# Editing a nanobody against a glutaredoxin family protein

The target is a glutaredoxin family protein from Micrococcaceae.

Target sequence: MSDHVHVEVLTKPGCHLCAEALATTEAACAEFGLSYTETNIENDAALLTQFAEEIPVLRINGTVRDFWKFDPARLRRLLAEATGPSAGR

Starting nanobody, numbered sequentially along the chain: EVQLVESGGGLVQPGGSLRLSCAASGRSLSKYPRGWFRQAPGQEREFVALISFTSRITDYSDSAKGRFTISRDNAKNTVYLQMNSLKPEDTGVYFCAAGKGSIFSPDYWGQGTQVTVSS

Here is the predicted structure of the unmutated complex.
């Protein structure tokens, strides 16, 4: 079951890399039957302090795994690891 | 011309530690993500660690997590890999990388430094 995998992309207004990152995330999530959440950090002072210069940020189950340009092959590996027991992690 | 030069490799006993350095020249890489990869004989090059340009984001392979720490010093144009609790399976050539868009499609690679973990 994949209902324990939470994929999140942190974004903000004016982010020129975010559209590509969201498209990459949507494609990878679709391959695994997953959804994802886009979180606009504009009104979250803690997230802005922490991530504003690295948006977009990919989080999987609360852990940051990628930023700026997401690598599609790596993203697929990360989702496979999160959704199934894999010896190769 | 940008060059990445690794240093700090060597022979170490299992359980030991090494600190790798990767100094860049020819261009400031202060806005570049940096990373470490490794390759054992007969194996594909594999990801070990990455660090964002602000140092606020780091990530590791499963085999490195908890034992290795990536860090950077932008004033010295240098990235480091502290390797603790080394195991024979950590043996290989360690390459640093810099990639402005993605460390997984890097713009620059170092030449590599050999790490050998053997009794």
């Amino acid at each position: 079951m994949s209902d324990h995998v939470h994929v999140e992309v942190l974004t903000k207004p004016g982010c020129h890399l975010c559209a590509e990152a969201l498209a990459t995330t949507e494609a990878a999530c679709a391959e695994f039957g997953l959804s994802y959440t886009e979180t606009n950090i504009e009104n979250d002072a803690a997230l802005l302090t922490q991530f504003a210069e690295e948006i977009p940020v990919l989080r999987i189950n609360g852990t940051v795994r990628d930023f700026w340009k997401f690598d599609p092959a790596r993203l697929r590996r990360l989702l496979a690891e999160a959704t199934g027991p894999s010896a190769g992690r | 011309e940008v060059q990445l030069v690794e240093s700090g490799g060597g022979l170490v006993q299992p359980g030991g530690s090494l600190r790798l350095s990767c100094a860049a020249s020819g261009r400031s890489l202060s806005k570049y993500p940096r990373g470490w990869f490794r390759q054992a004989p007969g194996q594909e090059r594999e990801f070990v660690a990455l660090i964002s340009f602000t140092s606020r984001i780091t990530d590791y392979s499963d085999s490195a997590k908890g034992r290795f720490t990536i860090s950077r010093d932008n004033a010295k144009n240098t990235v480091y890999l502290q390797m603790n609790s080394l195991k024979p399976e950590d043996t290989g050539v360690y390459f640093c990388a810099a990639g402005k868009g993605s460390i997984f499609s890097p713009d620059y690679w170092g030449q590599g430094t050999q790490v050998t973990v053997s009794s």

All structures and binding outcomes here are computational predictions, and none has been measured.

## CDR2 and the target's E53 and E54

Q: What does S52N, in the binder's CDR2, do to the starting design?

A: It makes a far better predicted binder. S52 hydrogen-bonds to target E54 and lies against both E54 and F67, whereas N52 keeps only the F67 contact. Nearby, binder R56 gains a salt bridge to E54, while binder T54 loses a backbone hydrogen bond to it and binder I57 leaves target F51. The new charge pair may outweigh those losses. This design becomes the parent.

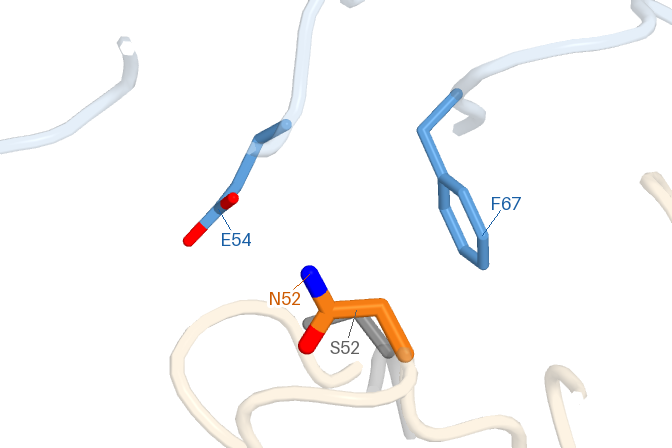
S52N beside target E54 and F67, with the old side chain in gray, the new one in orange and target residues in blue. The close-ups each come from a single predicted structure, whose polar contacts are dashed; a bond that most other predictions lack is treated as absent in the text.

Q: How does R56N, further along CDR2, compare?

A: It scores far below the parent. R56 pairs with target E54, and with asparagine the complex can no longer be modelled reliably. A short, neutral amide cannot make that salt bridge, which suggests that this acidic helix favors a long, positive partner.

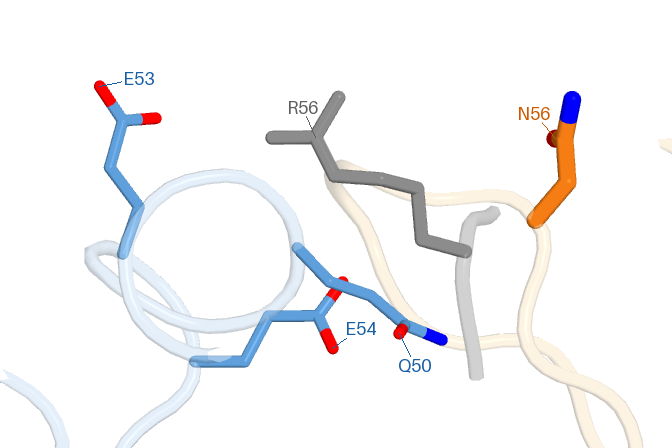
R56N with target Q50, E53 and E54.

Q: What about a lysine in CDR2, through F53K?

A: The edit is predicted to be very harmful. F53 rests against target E53 and W68, while the lysine design has no dependable placement. Although lysine could complement E53, its charge apparently cannot replace a flat, hydrophobic ring next to tryptophan.

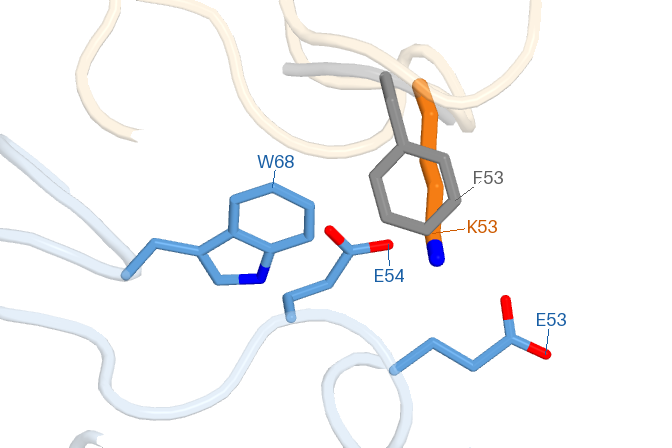
F53K with target E53, E54 and W68.

## CDR3 and the target's K69 to R74

Q: What happens when S102A removes a hydroxyl from CDR3?

A: The result is computed to be strongly unfavorable. S102 sits against target K69, and with alanine the binding arrangement is uncertain. The hydroxyl may suit this charged loop or help shape CDR3, but the contacts alone do not explain so large a drop.

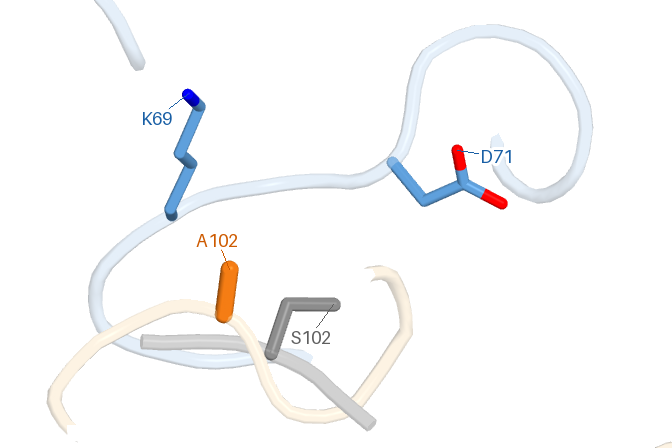
S102A with target K69 and D71.

Q: And if the same position grows, with S102W?

A: This too is a much poorer predicted binder. Serine's contact with target K69 gives way to a complex that cannot be placed with confidence. An indole may simply be too big here. Together with alanine, it points to a need for something both small and polar.

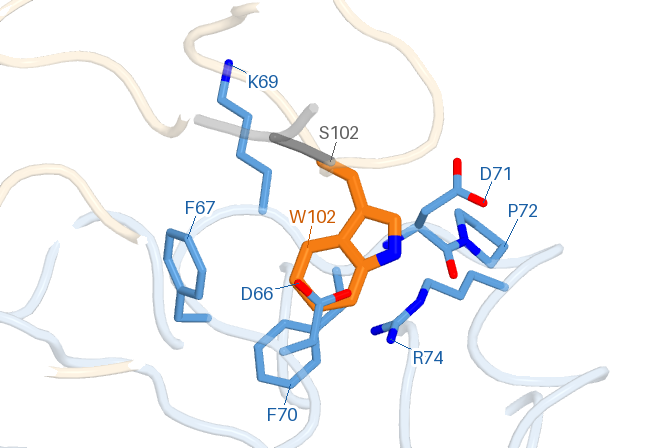
S102W laid onto the parent's pose, with target residues including F67, K69, D71 and R74.

Q: How does F104D fare, also in CDR3?

A: It falls far below the parent. F104 lies against target D71 and R74, and no trustworthy pose emerges with aspartate. An acid might attract R74, but it could also repel D71, and it gives up the broad ring surface that likely matters here.

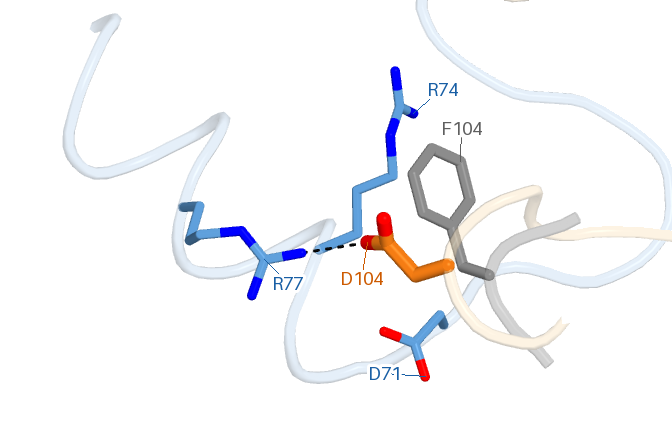
F104D with target D71, R74 and R77.

## CDR1 and CDR2 around the target's F67

Q: What follows from P33I in CDR1?

A: A large loss is predicted. P33 nestles against target F67 and W68, whereas the isoleucine design has no reliable pose. Both residues are nonpolar, so proline's compact ring or its restraint of the backbone is probably what suits this aromatic pair.

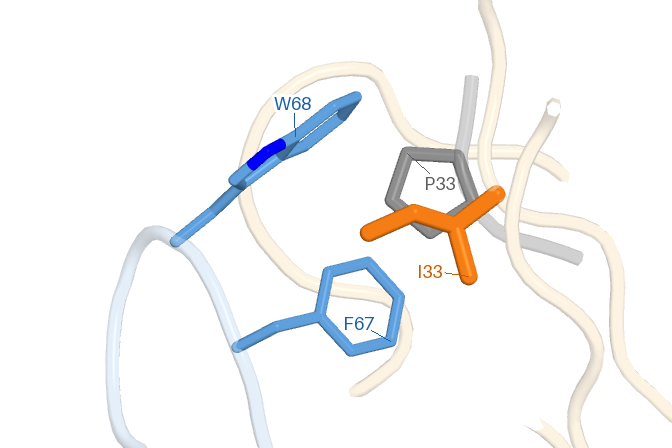
P33I with target F67 and W68.

Q: What does proline do at the start of CDR2, with I51P?

A: It is computed to be highly unfavorable. I51 only grazes target F67, yet replacing it leaves the complex poorly defined. Proline lacks a backbone NH and tends to disrupt strands, so the damage may lie in the nanobody's own structure.

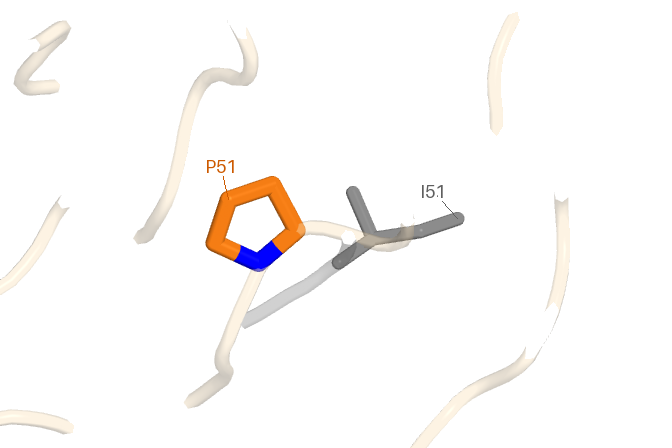
I51P, with no target residue near enough to be drawn.

Q: How does D59E, a longer acid in CDR2, turn out?

A: It scores far below the parent. D59 leans against target R65 and forms salt bridges with R65 and R74. The glutamate design yields no credible pose. Since the charge is unchanged, the extra methylene may put the carboxylate in a less suitable position.

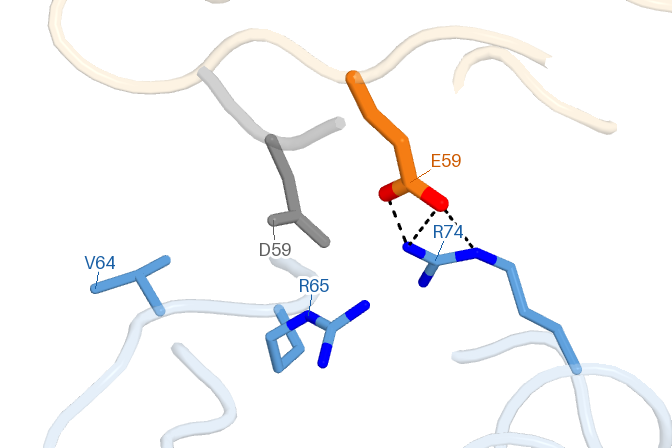
D59E with target V64, R65 and R74.

Q: What comes of exchanging one CDR2 aromatic for another, with F53W?

A: The design is a far poorer predicted binder. W53 touches target E53 and W68 just as F53 does, so the contacts do not explain the loss. With lysine also unfavorable, the site may call for phenylalanine's particular size and shape.

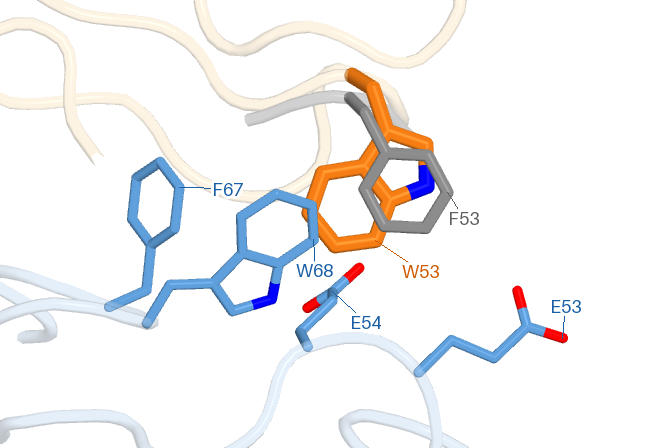
F53W with target E53, E54, F67 and W68.

Q: And L50Y, at the edge of CDR2?

A: This edit is predicted to be very harmful. L50 makes a hydrophobic contact with target F67, but with tyrosine the docking is uncertain. A larger, more rigid side chain with a polar tip may crowd that ring.

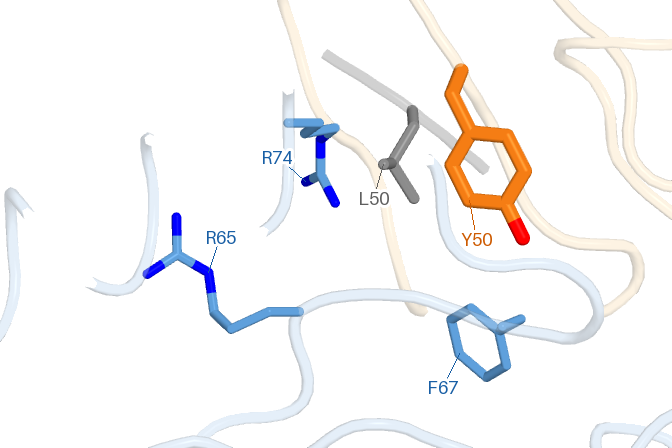
L50Y with target R65, F67 and R74.

## CDR3 and CDR2 on the target's charged surfaces

Q: What is the effect of adding a hydroxyl to CDR3 with F104Y?

A: It is computed to be strongly unfavorable. F104 meets target D71 and R74, while the tyrosine design cannot be positioned reliably. The hydroxyl may lack room or a suitable partner. Taken with aspartate, this suggests a preference for an unsubstituted, nonpolar ring despite the charged surroundings.

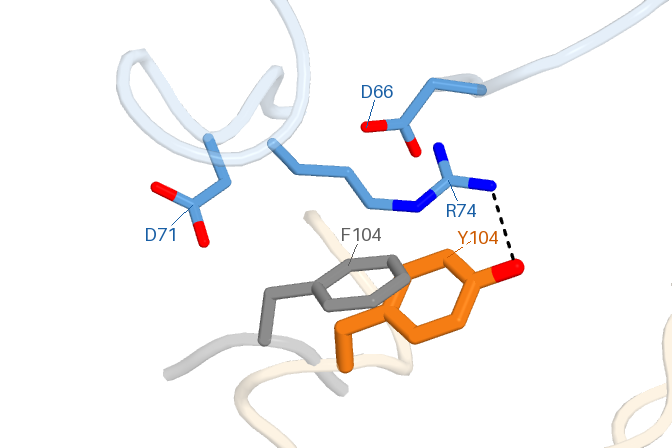
F104Y with target D66, D71 and R74.

Q: Back in CDR2, how does N52T compare?

A: It scores far below the parent. N52 touches target F67, and threonine leaves no well-defined complex. Both hydroxyl residues, serine and threonine, trail asparagine here, so its amide may better support the loop's arrangement beside target E54.

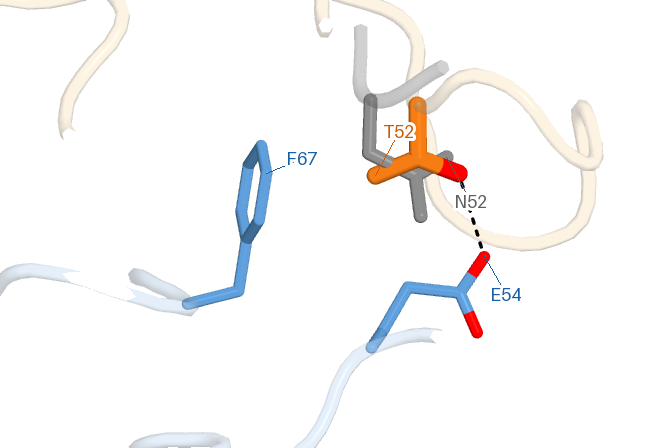
N52T with target E54 and F67.

Q: What does trimming a methyl from CDR2 with T58S do?

A: It gives a much poorer predicted binder. T58 merely brushes target V64, yet the serine design has no dependable pose. So faint a contact does not account for this. Threonine's preference for strand conformations may help hold its neighbors, binder I57 and D59, in place.

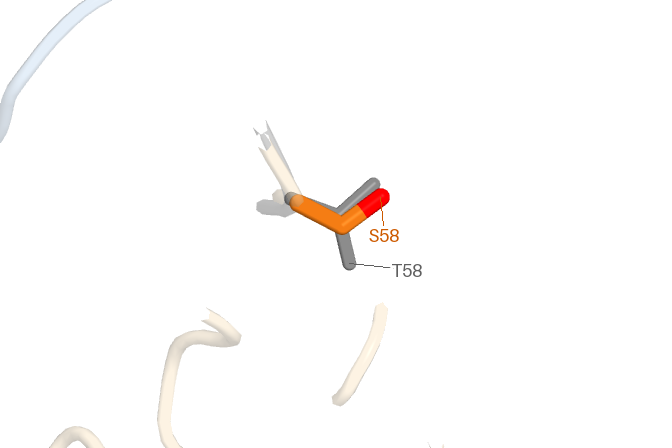
T58S, with no target residue within drawing range.

Q: How about T54K in the binder's CDR2?

A: The edit is predicted to be very harmful. Binder T54 touches target E54 and hydrogen-bonds to it, while lysine leaves the binding mode unresolved. An opposite charge is apparently not enough, and a short hydroxyl side chain may fit this close approach better.

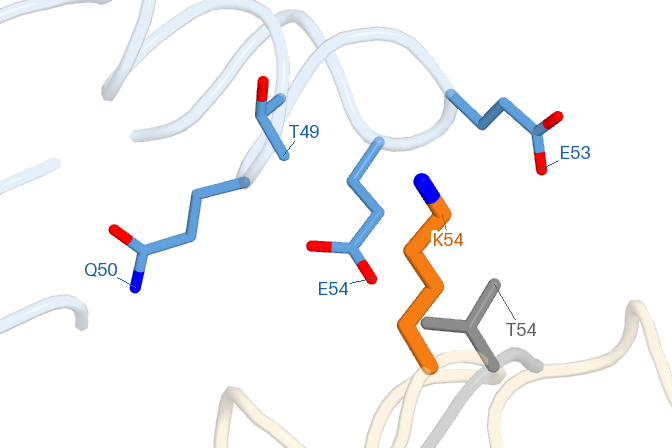
Binder edit T54K with target T49, Q50, E53 and E54.

## CDR3 and CDR2 along the target's V64 to R74

Q: What happens when G101L adds a side chain in CDR3?

A: It is predicted to be helpful, scoring clearly above the parent. G101 makes a backbone-to-backbone hydrogen bond with target K69. L101 keeps that bond and also reaches L17 on a target helix. The added hydrophobic contact plausibly explains the gain, although binder L50 loses touch with target F67 and binder T54 sits less snugly against target E54. This design, carrying S52N and G101L, becomes the parent.

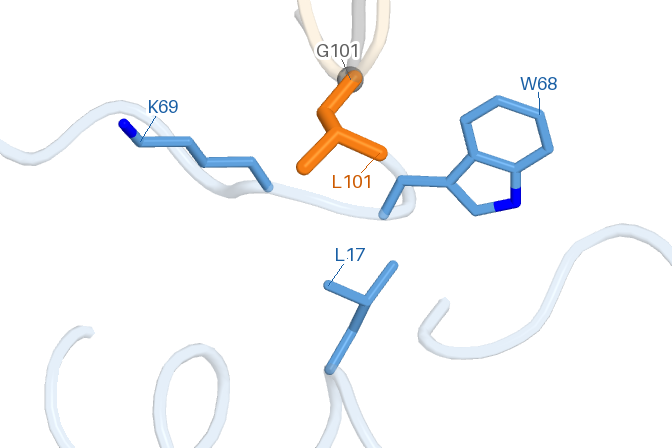
G101L with target L17, W68 and K69.

Q: On this parent, what does D59N do in CDR2?

A: It is computed to be strongly unfavorable. N59 still lies against target R65, but the salt bridges to R65 and R74 become hydrogen bonds. It adds a hydrogen bond to the target's V64 backbone, and binder L50 regains target F67. These additions apparently cannot replace a negative charge between two arginines.

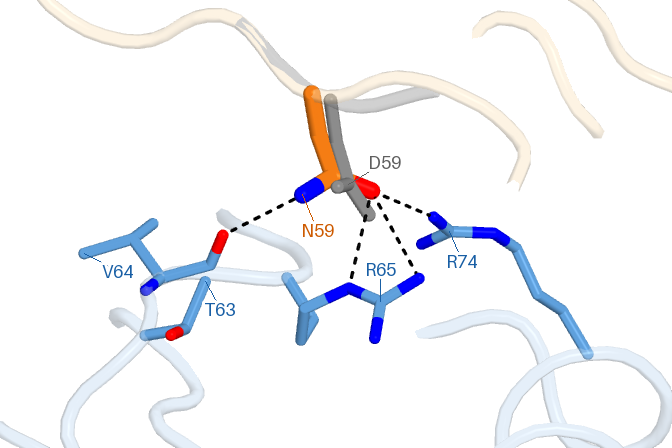
D59N with target T63, V64, R65 and R74.

Q: How does D59E fare now that G101L is present?

A: Again it scores far below the parent. This time E59 retains the contact with target R65 and the salt bridges to R65 and R74, and binder L50 returns to target F67. The contacts therefore leave the loss unexplained. Read alongside asparagine, the result suggests that both aspartate's charge and its short reach matter.

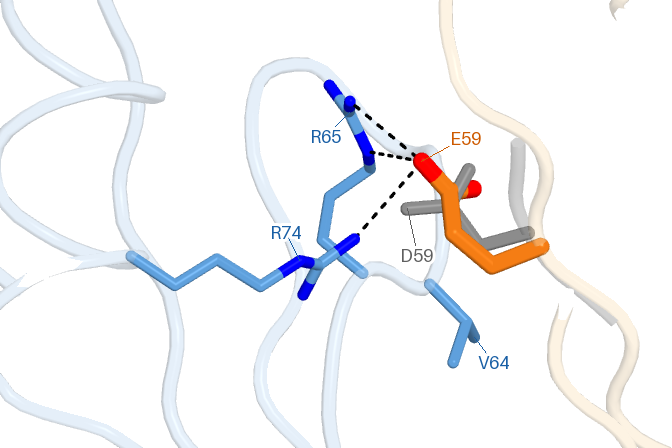
D59E in the G101L background, with target V64, R65 and R74.

Q: What about shortening a CDR2 side chain with I57V?

A: It makes a far poorer predicted binder. I57 spans target E54, V64 and F67, while the valine no longer reaches V64. Elsewhere, binder L50 and T54 regain their packing against target F67 and E54, respectively, and binder R56 hydrogen-bonds to the target's Q50 backbone. Filling the hydrophobic space beside V64 seems to count for more than these gains.

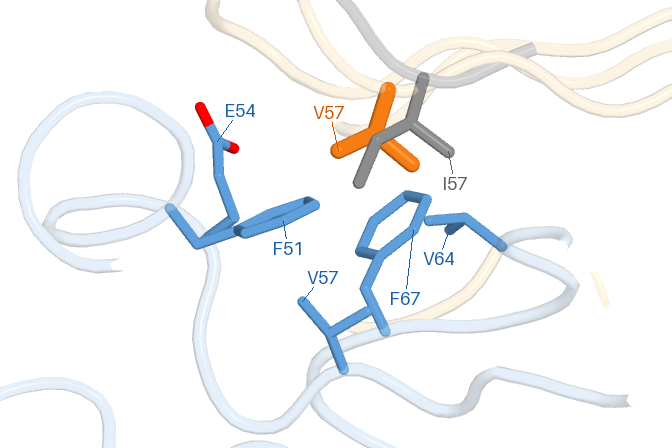
Binder edit I57V with target F51, E54, V57, V64 and F67.

## The whole interface

The best design carries S52N and G101L. It is a far better predicted binder than the start, and its interface is modelled with confidence.

Final sequence: EVQLVESGGGLVQPGGSLRLSCAASGRSLSKYPRGWFRQAPGQEREFVALINFTSRITDYSDSAKGRFTISRDNAKNTVYLQMNSLKPEDTGVYFCAAGKLSIFSPDYWGQGTQVTVSS

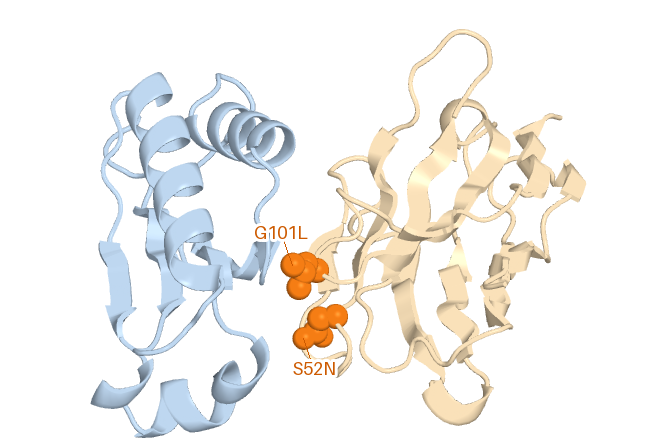
The final complex, with the target in pale blue, the binder in pale orange and the side chains changed from the start as orange spheres.

Against the target's V64, F67 and W68, the predictions favor closely fitted nonpolar side chains: binder P33, F53 and I57. They also favor a plain phenyl ring at binder 104 against target D71 and R74, and leucine at binder 101, which reaches target L17 while its backbone bonds to target K69.

The target's charges appear to want precisely placed partners. In the final model, target E54 takes a salt bridge from binder R56 and hydrogen bonds from binder N52 and T54. Target R65 and R74 pair with the short acid D59 of the binder, whose S102 is favored as a small polar residue near target K69. In the framework, F47 touches target R74 and D62 lies near the like-charged target E81, though neither was tested.

The predictions argue against removing the charges at binder 56 and 59, putting lysine at 53 or 54, enlarging the side chains at 50, 53, 59, 102 or 104, trimming those at 57, 58 or 102, and placing proline at 51. On this target, even a chemically conservative edit can carry a large predicted cost.